# Fitting a nanobody to the strands of ThiS

The surface this nanobody covers is a set of strands and adjoining loops, where aliphatic side chains lie among polar and charged ones. It belongs to the thiamine biosynthesis protein ThiS from Flavobacteriaceae.

Target sequence: MITIQVNDKTQTFLENLTVYQLIGQLNIQTNGIAVAVNNDVISKPNWETRELVDQDNILIIKSTQGG

Starting nanobody: EVQLVESGGGLVQPGRSLTLSCAASGFTISSYTLGWYRQAPGKQRELVAAILKRVTLYADSVKGRFTISRDNAKNSIYLQMNSLRPEDTALYYCAALGPLDLDLLYWGQGTQVTVSS

All structures and outcomes here are computed predictions, untested by experiment. Residues are numbered sequentially along each chain, without an antibody numbering scheme. Each mutant is made from the running best, initially the starting nanobody, and compared with it.

## 1. R54T

What happens when threonine replaces the binder's R54, in CDR2?

Prediction: R54T scores about level with the running best and is not kept. Arginine and threonine both only graze the target's N39, so there seems to be little interaction to lose.

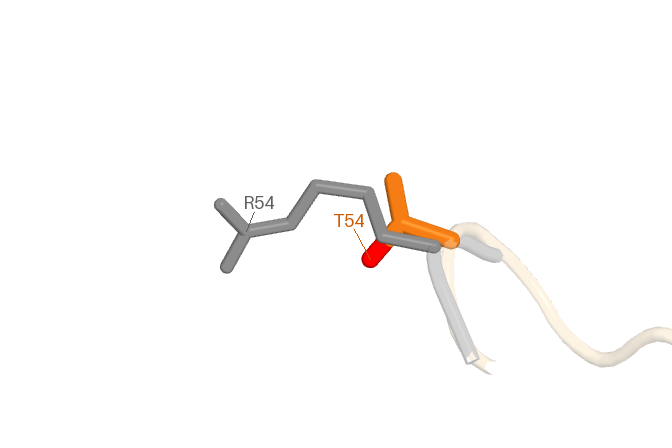
R54T, with the old side chain gray and the new one orange; target residues, blue in other close-ups, are too distant to be drawn. Dashes in these pictures mark polar contacts in a single prediction; the description keeps to bonds found in a majority of the models.

## 2. K53R

Does it matter which positive residue sits at binder position 53?

Prediction: K53R is expected to make little difference, and lysine stays. Either side chain rests against the target's D8 and forms a salt bridge with it, consistent with their shared charge.

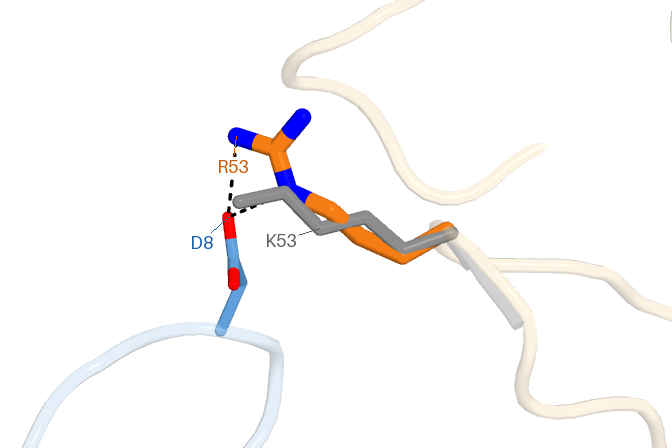
K53R beside the target's D8.

## 3. L97W and L102I

How does CDR3 fare with tryptophan and isoleucine in place of two leucines?

Prediction: L97W with L102I scores below the running best and is dropped. W97 reaches the target's I61, whereas L97 has no steady partner, but I102 trades leucine's contacts with target I28 and I60 for K62. The binder's A50 also loses target I61, while its Y37 and L104 gain target Q65. The lost hydrophobic packing may outweigh the gains, though neither substitution can be blamed alone.

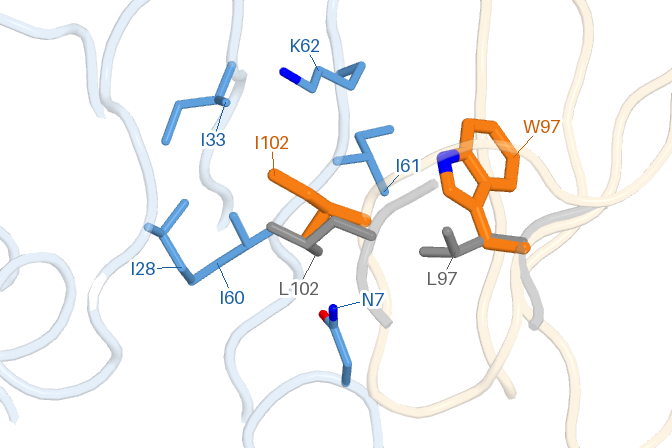
L97W and L102I with the target's N7, I28, I33, I60, I61 and K62.

## 4. L52Y and L97Y

What comes of placing tyrosines in both CDR2 and CDR3?

Prediction: L52Y with L97Y is expected to hurt greatly, so both leucines remain. In the running best, L52 lies against the target's N7, D8 and L59, and L97 makes no lasting contact. The mutant cannot be placed reliably on the target, which leaves crowding by the larger rings as only a guess.

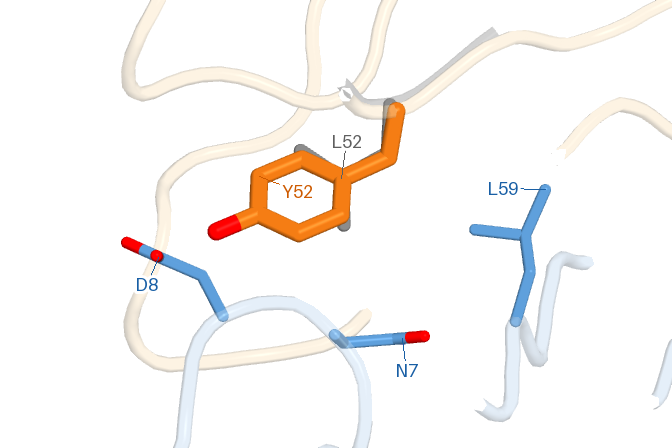
L52Y with the target's N7, D8 and L59.

## 5. A50L

What if the binder's A50, in CDR2, grows into a leucine?

Prediction: A50L scores far below the running best and is discarded. Alanine's methyl group sits against the target's I61, and with leucine no dependable arrangement of the complex emerges. Since both are hydrophobic, the likely problem is a lack of room.

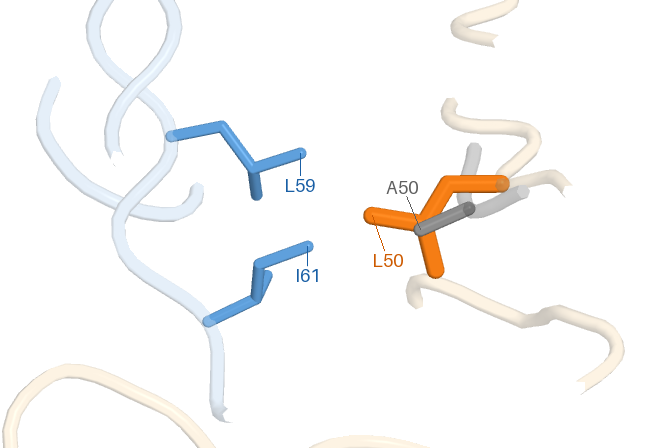
A50L near the target's L59 and I61.

## 6. L102A

What is the effect of trimming the binder's L102 to alanine?

Prediction: L102A is expected to hurt, and leucine is retained. From CDR3, leucine reaches the target's I28 and I60, while alanine holds no steady contact. A methyl group is probably too short to cover this hydrophobic patch.

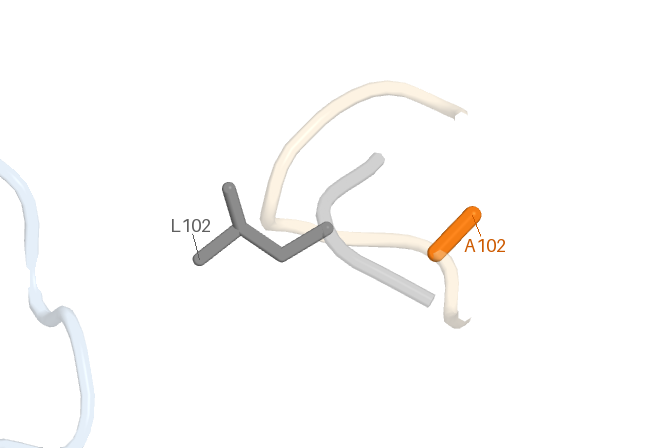
L102A, with the old binder laid onto the new pose and no target residue near enough to be drawn.

## 7. L52R and L57F

How does CDR2 respond to arginine at position 52 and phenylalanine at 57?

Prediction: L52R with L57F falls far below the running best and is set aside. The original L52 meets the target's N7, D8 and L59, and the binder's L57 lies along target A34, V35 and A36. The mutant has no trustworthy placement. Added charge or bulk could be responsible, but the pair does not separate them.

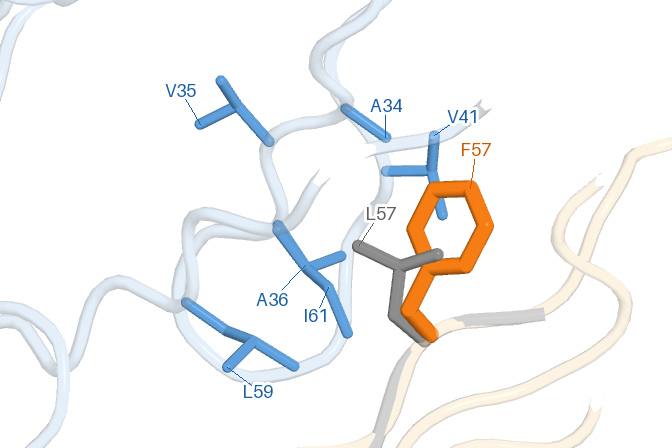
L57F with the target's A34, V35, A36, V41, L59 and I61.

## 8. L52I and Y58W

What about isoleucine at binder position 52, together with tryptophan at 58?

Prediction: L52I with Y58W leaves the standing essentially unchanged, and neither is adopted. Isoleucine keeps leucine's contacts with the target's N7, D8 and L59, and either ring at 58 merely brushes target V41. The binder's A50 and L57 gain contact with target L59, and its T56 adds a hydrogen bond to target N39, without evident benefit.

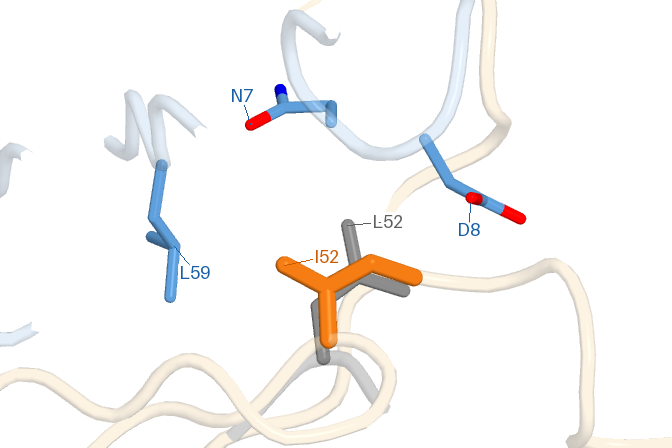
L52I beside the target's N7, D8 and L59.

## 9. V55M

What follows when methionine replaces the binder's V55, in CDR2?

Prediction: V55M is expected to help, and this mutant becomes the running best. Methionine keeps valine's contacts with the target's N57 and L59 and adds I58 between them, while the binder's L57 picks up target V41. A longer, flexible hydrophobic side chain plausibly follows this strand more closely.

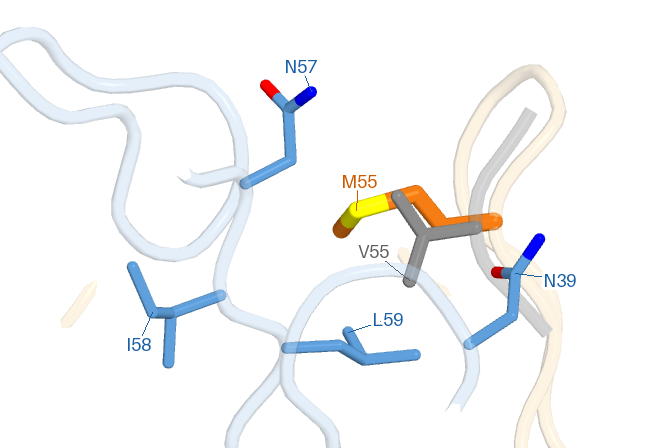
V55M with the target's N39, N57, I58 and L59.

## 10. T33L

Does leucine in place of the binder's T33, in CDR1, change anything?

Prediction: T33L scores on a par with the running best, so threonine stays. Leucine settles against the target's L59 and I61, which threonine only skims, and the binder's L57 gains target L59. The contacts do not explain why this extra hydrophobic packing brings no advantage.

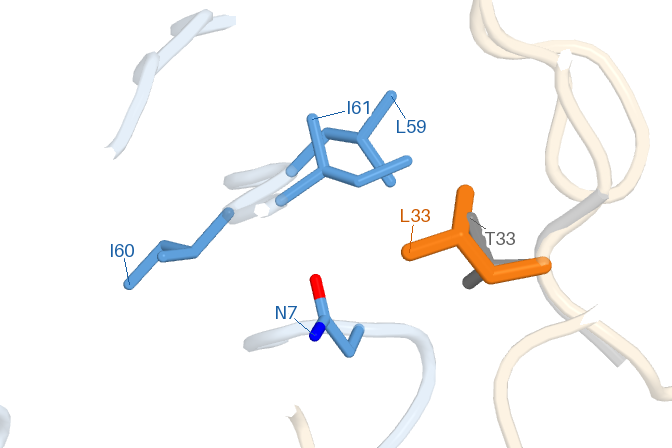
T33L with the target's N7, L59, I60 and I61.

## 11. T33N and A50V

How do asparagine at binder position 33 and valine at 50 fare together?

Prediction: T33N with A50V is expected to hurt badly and is not carried forward. Beforehand, T33 just reaches the target's L59 and I61, and A50 rests on that same I61; afterwards, the binder's position is uncertain. Crowding at 50 would agree with A50L, although the asparagine may contribute.

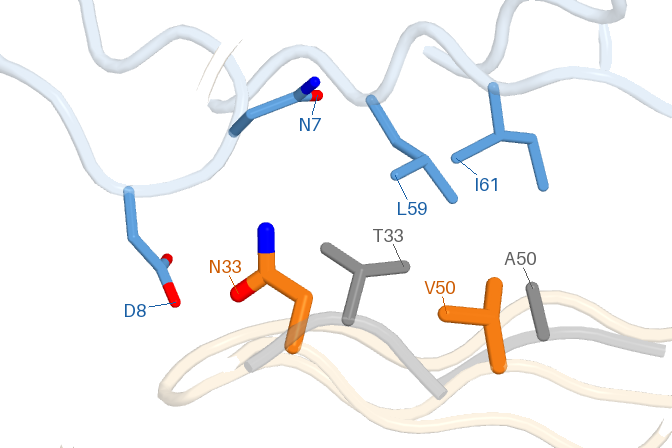
T33N and A50V with the target's N7, D8, L59 and I61.

## 12. L52Q and R54Y

What do glutamine at 52 and tyrosine at 54 do for CDR2?

Prediction: L52Q with R54Y scores below the running best, which stands. Glutamine still meets the target's N7, D8 and L59, and tyrosine, like arginine, hardly reaches target N39. The binder's M55 gains target A36 and N38, while its L57 loses target V41. A polar amide may suit the target's L59 less well, but the contacts give no clear cause.

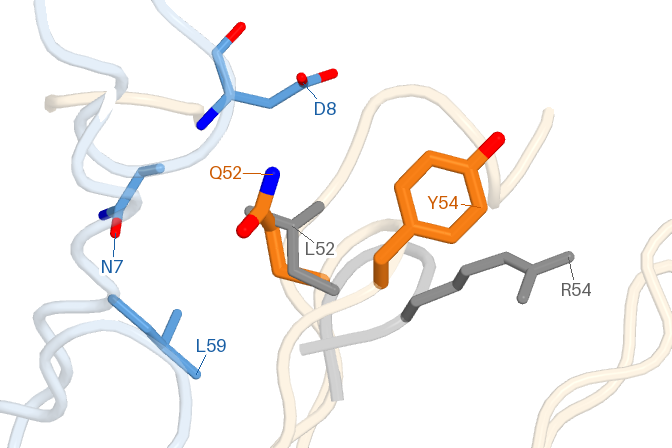
L52Q and R54Y with the target's N7, D8 and L59.

## 13. L57F

What does phenylalanine at binder position 57 do on its own?

Prediction: L57F is expected to hurt, so leucine remains. The ring keeps the target's A34 and V41 but gives up V35 and A36. The binder's A50 also loses target I61, and its M55 loses target I58. This suggests that the rigid ring fits the strand poorly and disturbs its neighbours.

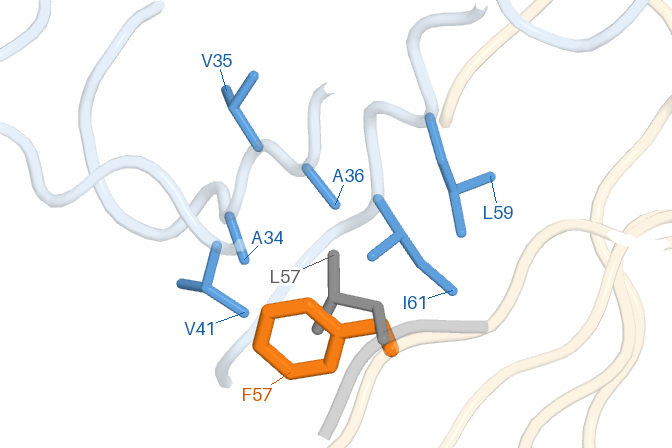
L57F among the target's A34, V35, A36, V41, L59 and I61.

## 14. L52V

What if the binder's L52 is shortened to valine?

Prediction: L52V scores above the running best and is carried forward with V55M. Valine touches the same target residues, N7, D8 and L59. The gains lie nearby, where the binder's A50 adds target L59 and its M55 adds target A36 and N38. The smaller side chain may let CDR2 settle closer, though similar gains appear in mutants that do not improve.

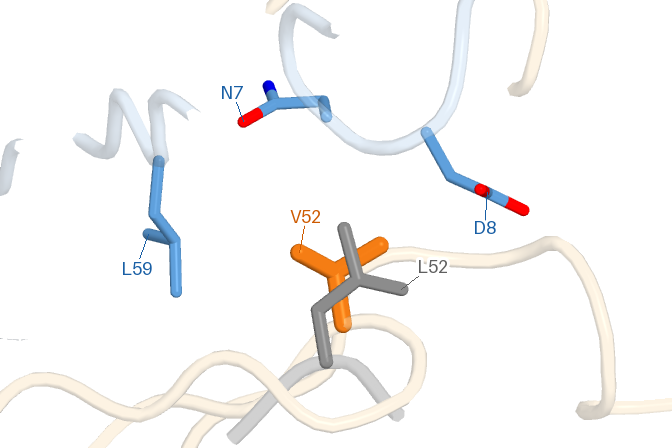
L52V beside the target's N7, D8 and L59.

## 15. L97S and D103I

How does CDR3 respond to serine at 97 and isoleucine at 103?

Prediction: L97S with D103I lands far below the running best and is rejected. By this stage the binder's L97 leans on target I61, and its D103 forms a salt bridge with target K62. No reliable complex is predicted for the mutant. Isoleucine cannot pair with a charge and serine offers little hydrophobic surface, so either loss could matter.

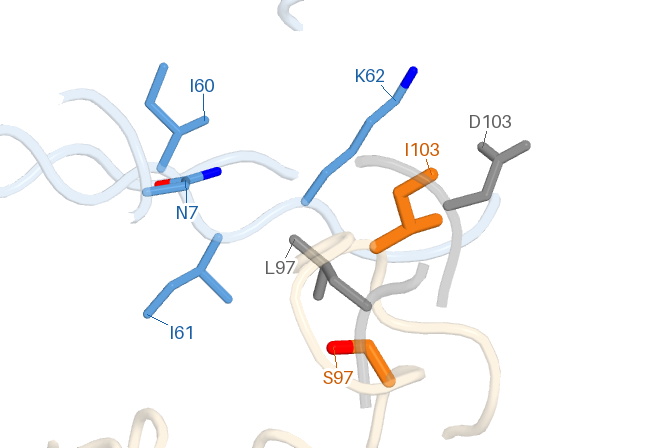
L97S and D103I with the target's N7, I60, I61 and K62.

## 16. K53S and L97Q

What results from serine at binder position 53 and glutamine at 97?

Prediction: K53S with L97Q is expected to help, and both join the running best. Glutamine keeps leucine's contact with the target's I61 and adds hydrogen bonds to the backbone of target I60 and K62. Serine touches target D8, as does the lysine it replaces, which by now lacks its salt bridge. The binder's T33 gains target I61, while its L102 loses target I60. The new hydrogen bonds are a plausible cause, but neither substitution is tested alone.

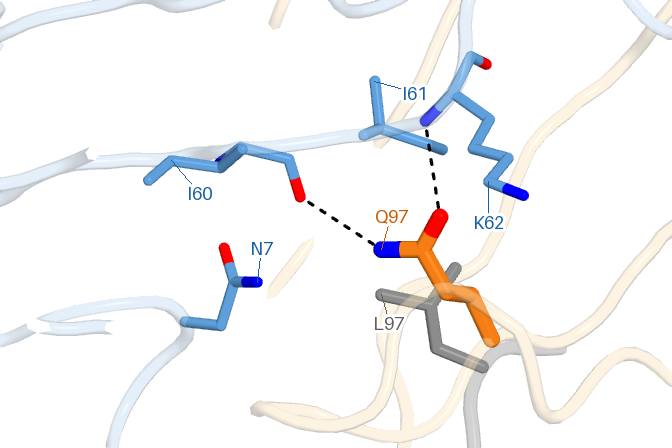
L97Q with the target's N7, I60, I61 and K62.

## What does this target want from a binder?

The best design overall carries L52V, K53S, V55M and L97Q. It scores far above the starting nanobody, and its interface is predicted with confidence.

Final sequence: EVQLVESGGGLVQPGRSLTLSCAASGFTISSYTLGWYRQAPGKQRELVAAIVSRMTLYADSVKGRFTISRDNAKNSIYLQMNSLRPEDTALYYCAAQGPLDLDLLYWGQGTQVTVSS

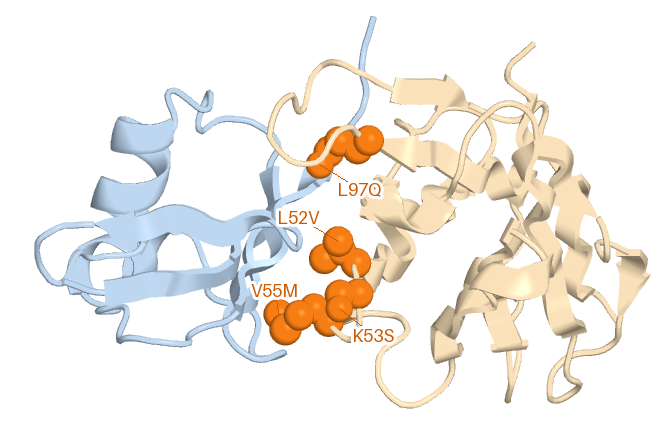
The whole final complex, with the target pale blue, the binder pale orange and the side chains that differ from the start as orange spheres.

The predictions favor hydrophobic side chains of well-matched size in CDR2. That means alanine at 50 against the target's L59 and I61, compact valine at 52 beside target N7 and L59, flexible methionine at 55 along target N57 to L59, and leucine at 57 over target A34 to A36.

In CDR3 they favor glutamine at 97, which bonds to the target's backbone, at least when CDR2 also has serine at 53. They retain leucine at 102 against target I28 and aspartate at 103 opposite target K62. The binder's framework residues Y37, R45, L47 and W107, never varied, contact the target between I61 and Q65.

The substitutions to avoid, by these predictions, are those that enlarge binder position 50, put phenylalanine at 57 or cut 102 down to alanine. Bulky or polar residues at 52, aromatic ones at 97 and loss of the charge at 103 also look unfavorable, though that evidence comes only from paired substitutions.